# Mutating a nanobody against Streptomyces Holo

A helical serine, flanked in sequence by an aspartate and a leucine, was the most distinctive residue of this site on Holo, a protein from an unclassified Streptomyces. The binder was a 118-residue nanobody. All structures and outcomes here were computed, and none was tested by experiment.

Target sequence, possibly a single domain: MSRPVTQVKEWILRRHPDRSDIPADLDLIENRLIDSLAFAEFLFLLEELSGRSIDRDNLQVDDFRTLTSIEEKFLGVVAR

Starting nanobody: QVQLVESGGGLVQAGGSLRLSCVVSGSGFSVLYAGWYRQAPGKQRELVAAILGDYIPDYVDSVKGRFTISKDNAKKTVYLQMNSLKPEDTADYFCNLIIVRGGLEQVWGQGTQVTVSS

The two are predicted to dock like this:
């Protein structure tokens, strides 16, 4: 079973067949790899992979900009 | 508690316009995402338009150029302006929010019916 952040990357890549990889620090939102249409489904994916509700005050769109940030803020506890 | 109330639906002739409103009640939260969905009889619910934070809205191809999603944070209201309506737009329209209140919560309204006659 692949790591949670790898499953996030694969989910994004399936939606973007012209792209073969996503660097960990690439801005997903600026590059439109996650847009408004995909966002709600993406959040459900993150909660499923982490095994818990995301429980943070002051969440902002910026918290979701890179695979690195997503892993550190939302997936790190599950991965470790 | 957070509730969503949609309004503005009704019967309209093809080519006409309607403005849907989604009023959010409650306090102690911020809105991360707003979307409008629709469900026609015998079909699955589908997203038609969404706004993430303060970013540019996105639309599915079937409504681009005809529908506009917007929000008014002061009024806690999300709008869907629907122009050049077609019979194919006939559906129940639902507002969906993802809010932040200690954690993430998805909230749905009960819907408003839009019927477009030819």
């Amino acid at each position: 079973m692949s790591r949670p952040v790898t499953q996030v990357k694969e989910w994004i890549l399936r939606r973007h067949p012209d792209r073969s990889d996503i660097p960990a620090d690439l801005d997903l939102i600026e590059n439109r790899l996650i847009d408004s249409l995909a966002f709600a489904e993406f959040l459900f994916l993150l909660e499923e992979l982490s095994g818990r509700s995301i429980d943070r005050d002051n969440l902002q769109v910026d918290d979701f900009r890179t695979l690195t940030s997503i892993e550190e803020k939302f997936l790190g506890v599950v991965a470790r | 508690q957070v509730q969503l109330v949609e309004s503005g639906g009704g019967l309209v002739q093809a080519g006409g316009s309607l403005r849907l409103s989604c009023v959010v009640s409650g306090s102690g939260f911020s809105v991360l995402y707003a979307g409008w969905y629709r469900q026609a009889p015998g079909k699955q619910r589908e997203l038609v338009a969404a706004i993430l934070g303060d970013y540019i809205p996105d639309y599915v191809d079937s409504v681009k150029g005809r529908f506009t999603i917007s929000k008014d944070n002061a009024k806690k209201t999300v709008y869907l302006q629907m122009n050049s309506l077609k019979p194919e737009d006939t559906a129940d329209y639902f507002c969906n929010l993802i809010i932040v209140r200690g954690g993430l919560e998805q909230v749905w309204g009960q819907g408003t019916q839009v019927t477009v006659s030819s």

Residues are numbered sequentially along each chain, without an antibody numbering scheme. The serine was the target's S36, and the site extended across its L37, F39, A40 and L43 to a stretch from I54 to F64. Each mutant was built on, and compared with, the best design so far, called the incumbent. All mutations were in the binder.

## 1. Y59N and G102Y

Here's what Y59N and G102Y did to this binder: they lowered its predicted affinity. Y59 in CDR2 had grazed target L37, and G102 in CDR3 had brushed the target's loop from I54 to D57. The mutant could not be placed confidently, and the blame could not be assigned to either mutation alone.

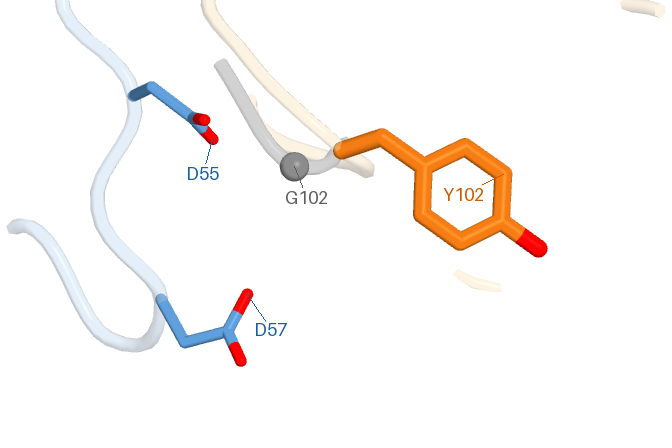
G102Y overlaid on the earlier pose near target D55 and D57, with the old side chain gray, the new one orange and target residues blue. Dashes in these pictures mark polar contacts in a single prediction; some don't hold up in repeat predictions, and the text doesn't count them.

## 2. L52Y

The L52Y mutant's affinity was estimated to be lower than the incumbent's. L52 in CDR2 had packed against target S36, F39 and V61, while its backbone hydrogen-bonded to S36. Tyrosine gave no reliable pose, perhaps because its ring was too large for that space.

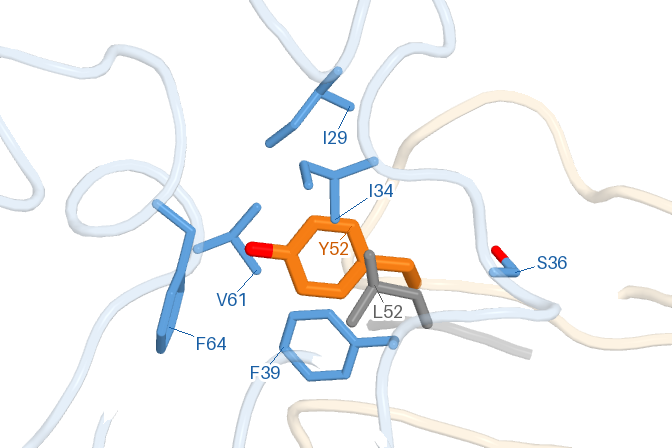
L52Y with target S36, F39, V61 and neighbors.

## 3. Y55R

Y55R was modeled next, and it appeared to impair binding. The CDR2 tyrosine had hydrogen-bonded to target R65, and the mutant's position on the target was uncertain. Bringing a second positive charge toward that arginine may have been unfavorable.

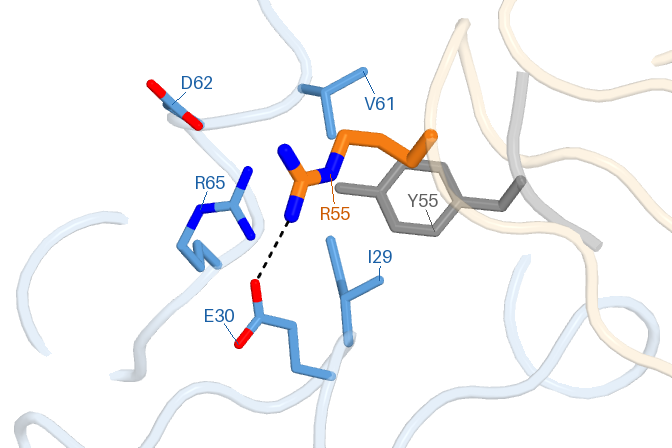
Y55R with target I29, D62 and R65.

## 4. L52K

L52K reduced the binder's predicted affinity. No dependable complex emerged to replace the leucine's contacts. Lysine would have put a charge beside target F39 and V61, nonpolar residues that could do little to compensate for its loss of water.

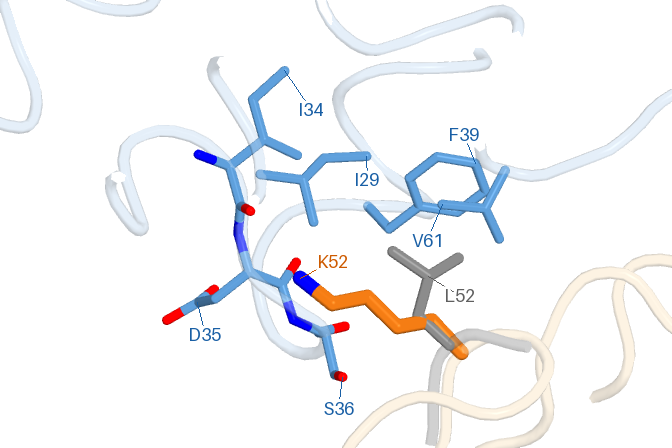
L52K overlaid on the earlier pose near target S36, F39 and V61.

## 5. Y59F

The Y59F mutant's estimated affinity was close to the incumbent's, and the mutation was not kept. Phenylalanine touched target L37 as lightly as tyrosine had, suggesting that the hydroxyl contributed little.

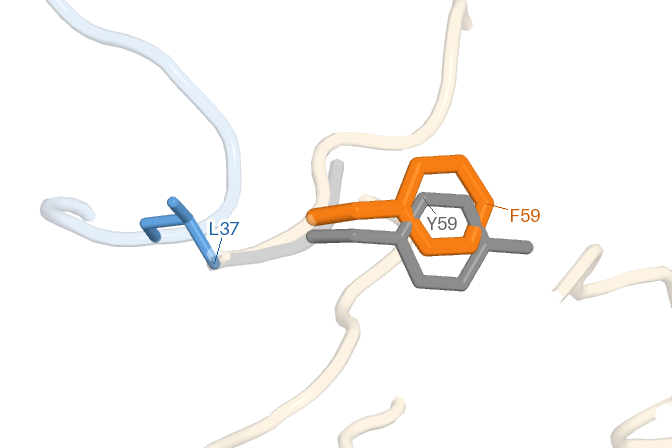
Y59F beside target L37.

## 6. A50L and L104Y

Modeled together, A50L and L104Y appeared to weaken binding. A50 in CDR2 had rested against target S36, and L104 in CDR3 against target L43, I54 and L59. Both side chains grew at positions already in contact, so either could have caused crowding, but no trustworthy pose was available to tell.

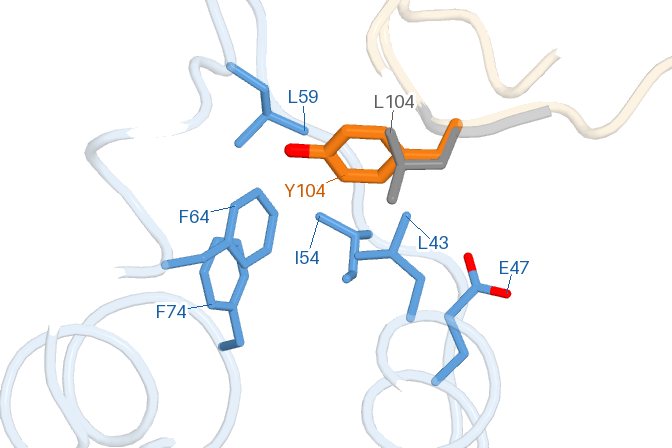
L104Y overlaid on the earlier pose near target L43, I54 and L59.

## 7. A50F

Here's what A50F did: it lowered predicted affinity. The mutant had no well-defined binding geometry. Alanine's methyl group already reached target S36, so a phenyl ring probably had nowhere to go.

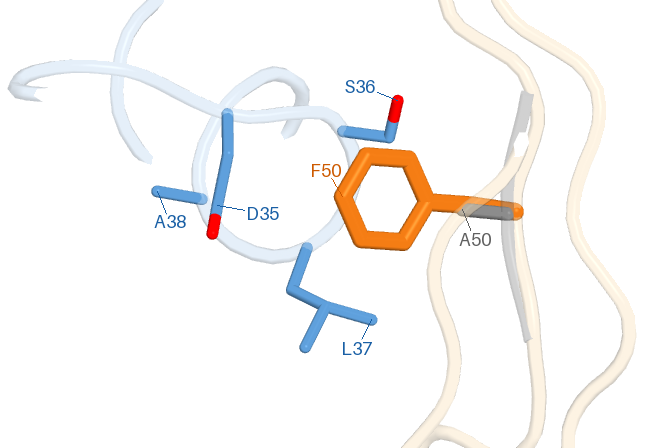
A50F overlaid on the earlier pose near target D35, S36 and L37.

## 8. G102S

Affinity with G102S was estimated to be about the same as the incumbent's, which stayed in place. Serine still skimmed target D55, R56 and D57, though no longer I54. This edge of the interface seemed to accept a small polar side chain without rewarding it.

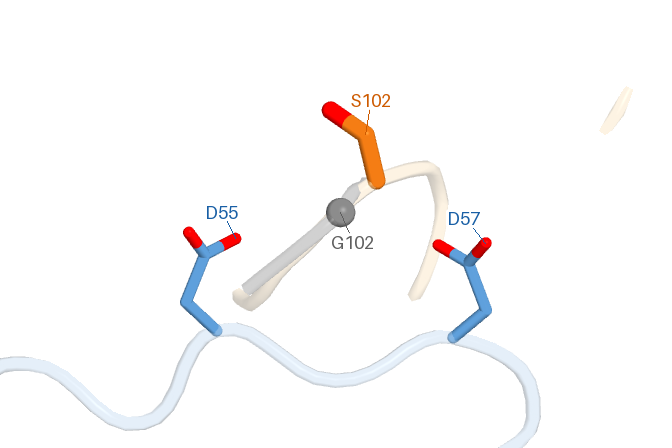
G102S beside target D55 and D57.

## 9. A50R

In the model, A50R appeared to impair binding. The alanine's contact with target S36 gave way to an uncertain pose. Although the target's acidic D35 lay nearby, arginine fared poorly, as phenylalanine had, pointing to size as the likely shared problem.

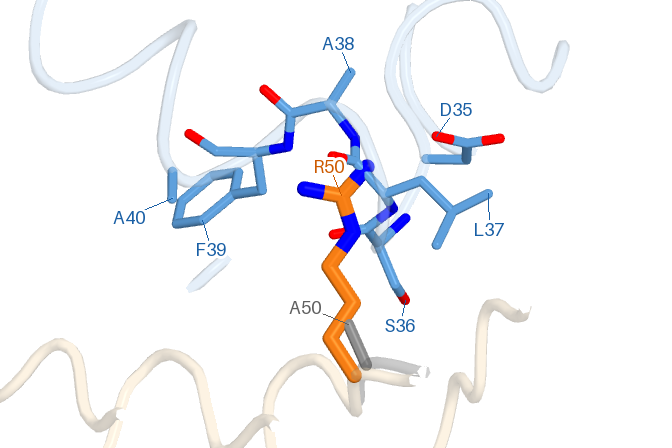
A50R overlaid on the earlier pose near target D35, S36 and L37.

## 10. D58Q and L104M

D58Q with L104M brought predicted affinity down. D58 in CDR2 had formed a salt bridge with target R32, hydrogen-bonded to the side chain and backbone of S36, and packed against D35, S36 and L37. Glutamine removed the charge, while methionine altered the nonpolar contact with target L43, I54 and L59. The mutant lacked a credible pose, and the two effects could not be separated.

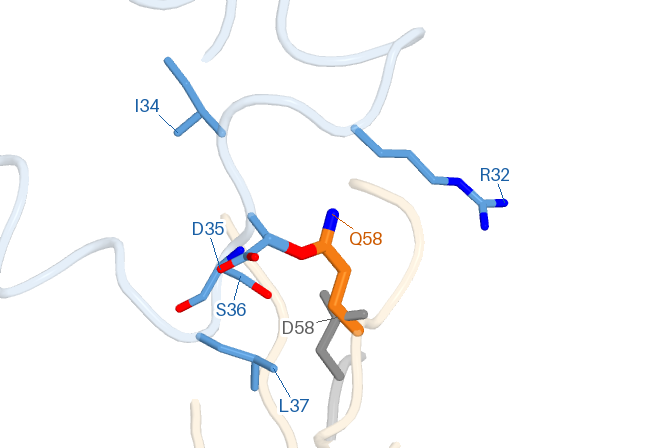
D58Q with target R32, D35, S36 and L37.

## 11. L52V and G103N

The L52V and G103N mutant's estimated affinity was near the incumbent's, and neither mutation was carried forward. Valine kept the packing on target S36 and F39 but lost V61 and the backbone hydrogen bond to S36. In CDR3, the faint contacts of position 103 shifted from target I54, D55 and R56 to S53, I54 and D55. Binder L32 also lost target Q60. A smaller aliphatic residue thus seemed tolerable at 52, at least in this pairing.

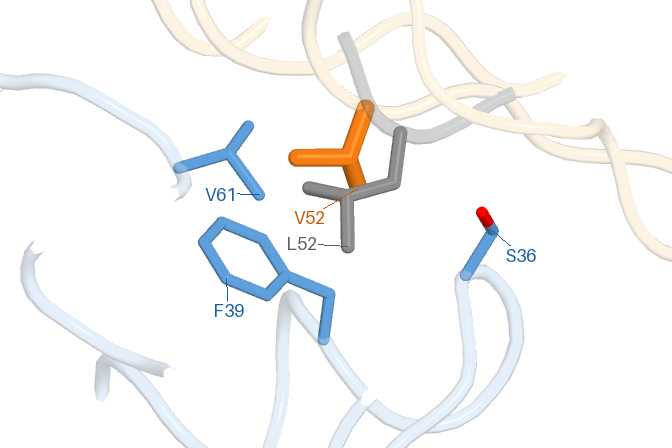
L52V with target S36, F39 and V61.

## 12. L52W

The mutation modeled here was L52W, and it appeared to hurt binding. Like tyrosine, tryptophan left the binder without a convincing placement. The space between target S36, F39 and V61 apparently called for a compact side chain as well as a nonpolar one.

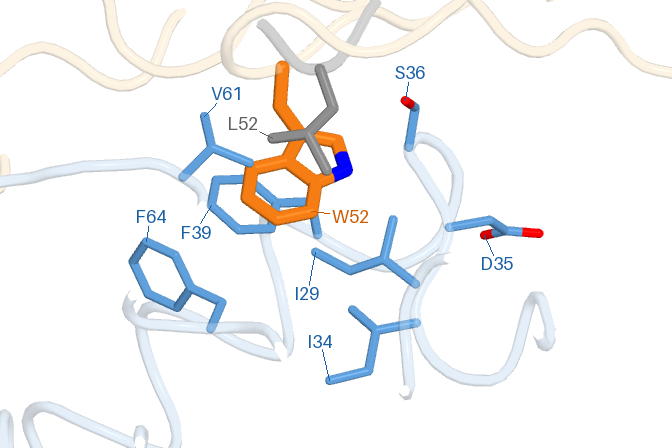
L52W with target S36, F39, V61 and neighbors.

## 13. D58T

Here's what D58T did on its own: it lowered predicted affinity. No firm pose was found. Threonine could still hydrogen-bond, but could neither form a salt bridge with target R32 nor reproduce a carboxylate's geometry at S36. Those interactions probably outweighed any repulsion between the binder's aspartate and nearby target D35.

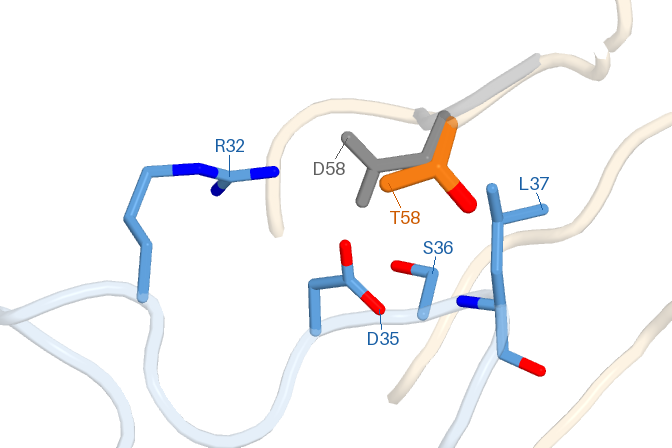
D58T overlaid on the earlier pose near target R32, D35 and S36.

## 14. Y33H

The Y33H mutant's affinity was estimated to be far higher than the incumbent's, and it took over that role. Y33 in CDR1 had packed on target F39. Histidine kept that contact and added a hydrogen bond to the backbone of target S36. Its smaller ring plausibly put a polar nitrogen where it could make the bond while still lying against the phenylalanine.

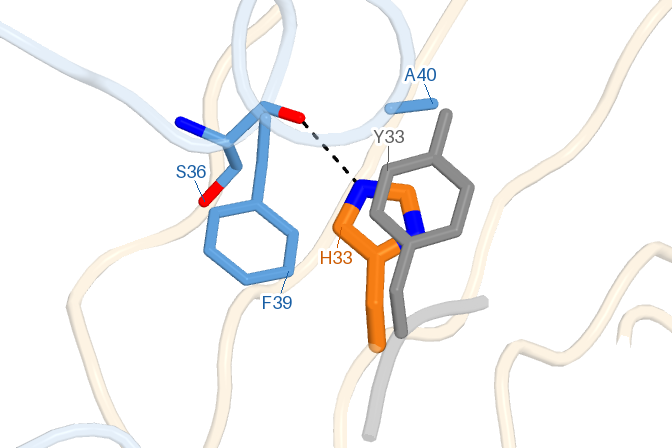
Y33H with target S36, F39 and A40.

## 15. P57R

Modeled on the H33 design, P57R appeared to enhance binding, and the mutant became the incumbent. The CDR2 proline had made no persistent contact, and arginine only grazed target S36. More changed around it: binder A50 and D58 gained backbone hydrogen bonds to S36, and A50 began packing on target L37. Binder L52 lost its backbone bond to S36, and both L52 and Y55 lost contact with target I29. Removing proline's backbone constraint may have let CDR2 settle differently around the serine.

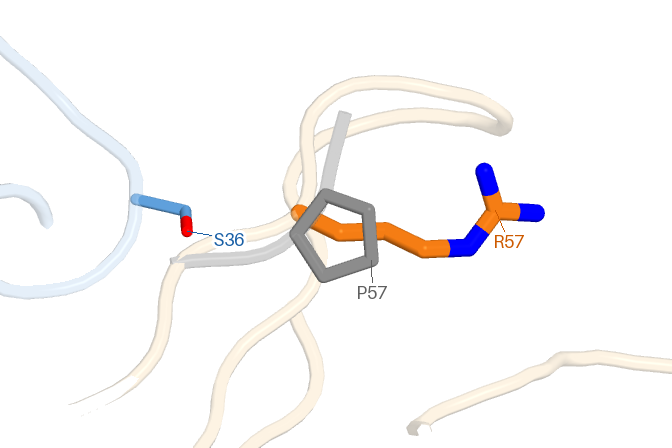
P57R beside target S36.

## 16. L32P

L32P sharply lowered the binder's predicted affinity. L32 in CDR1 had packed against target F39, Q60 and V61, and the mutant could not be positioned with any certainty. Proline lacked leucine's reach and may also have distorted the loop next to binder H33.

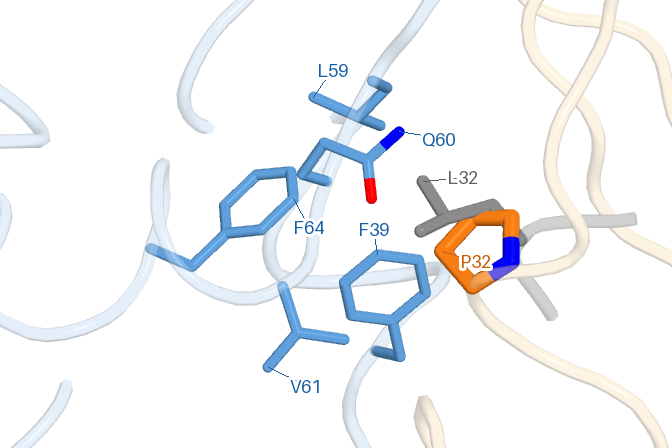
L32P with target F39, Q60, V61 and neighbors.

## 17. H33L

The H33L mutant's affinity was estimated to be far below the incumbent's. Leucine packed on target S36, F39 and A40 but could not hydrogen-bond to the S36 backbone. Binder L32 also lost target Q60, and binder L104 lost a backbone-to-backbone hydrogen bond with target I54. Tyrosine and leucine both lacked histidine's bond to S36, supporting the inference that it mattered more than extra packing.

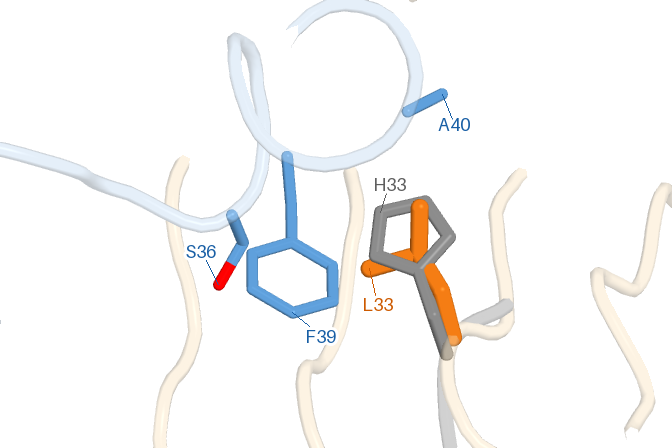
H33L with target S36, F39 and A40.

## 18. L32V

When L32V was modeled, it appeared to impair binding severely. Valine packed on target L43 and L59 instead of F39, Q60 and V61. Binder I56, I98 and V100 picked up target V61, F44 and D55, respectively, while binder L104 lost target L59. The shorter, β-branched side chain apparently could not hold the original arrangement, and the new contacts did not compensate.

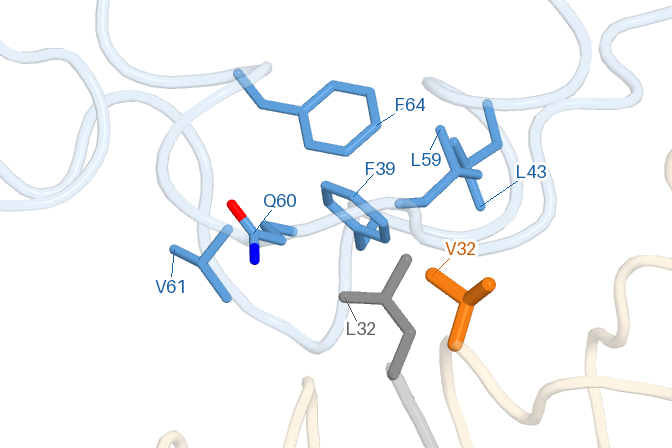
L32V with target F39, L43, L59, Q60 and V61.

## 19. V31I and Y55D

Here's what V31I and Y55D did: they raised predicted affinity, and both were kept. Neither position 31 in CDR1 nor position 55 in CDR2 made lasting target contact before or after; binder Y55 had already lost its early bond to target R65. The contacts did not explain the gain, and neither mutation was tried alone.

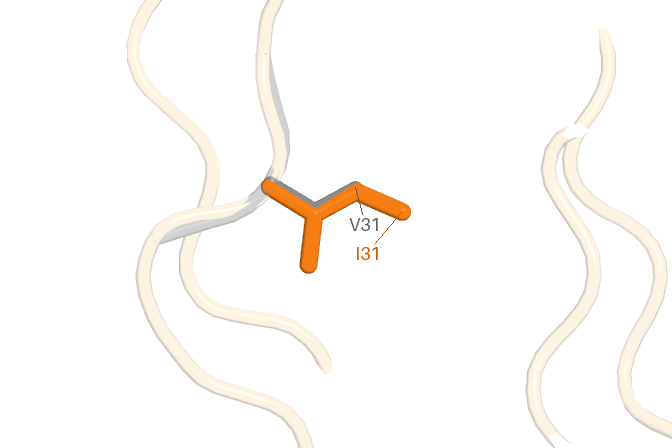
V31I, with no target residue close enough to be drawn.

## The resulting design

The best design overall was mutant 19, carrying V31I, Y33H, Y55D and P57R. Its interface was confidently modeled, and its predicted binding was far better than that of the starting nanobody.

Final sequence: QVQLVESGGGLVQAGGSLRLSCVVSGSGFSILHAGWYRQAPGKQRELVAAILGDDIRDYVDSVKGRFTISKDNAKKTVYLQMNSLKPEDTADYFCNLIIVRGGLEQVWGQGTQVTVSS

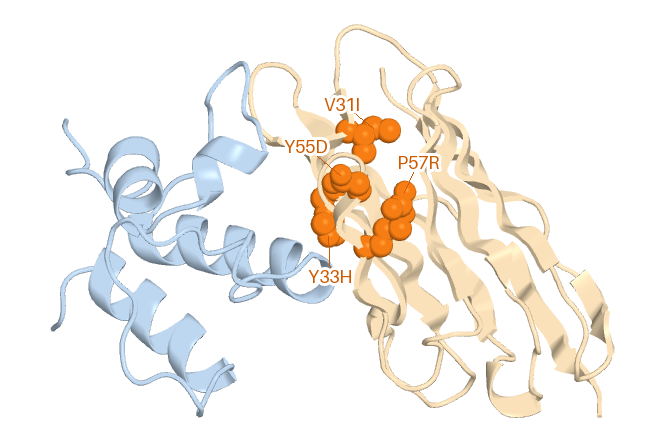
The final complex, with the target pale blue, the binder pale orange and side chains that differ from the start as orange spheres.

## What the predictions favored

The predictions favored a binder that surrounded target S36 with hydrogen bonds. That meant histidine at binder position 33, which also packed on target F39, and aspartate at 58, which also paired with target R32. Position 50 did best as alanine, close against the serine, and arginine was preferred to proline at 57, probably through an indirect effect on CDR2.

Around this polar center, the models favored aliphatic packing: leucine at binder position 32 against target F39, Q60 and V61, and leucine or possibly valine at 52. Binder L47 covered target L37, while binder I98, V100 and L104 together covered target A40, L43, I54 and L59. Of these four, only L104 was mutated, and never alone, so their preferences remained open.

The changes to avoid, by these predictions, were bulk at binder position 50, large rings or lysine at 52, proline or valine at 32, leucine at 33, loss of the carboxylate at 58, and arginine at 55 when it faced target R65. Conservative mutations at the lightly touching binder positions 59 and 102 offered no predicted gain.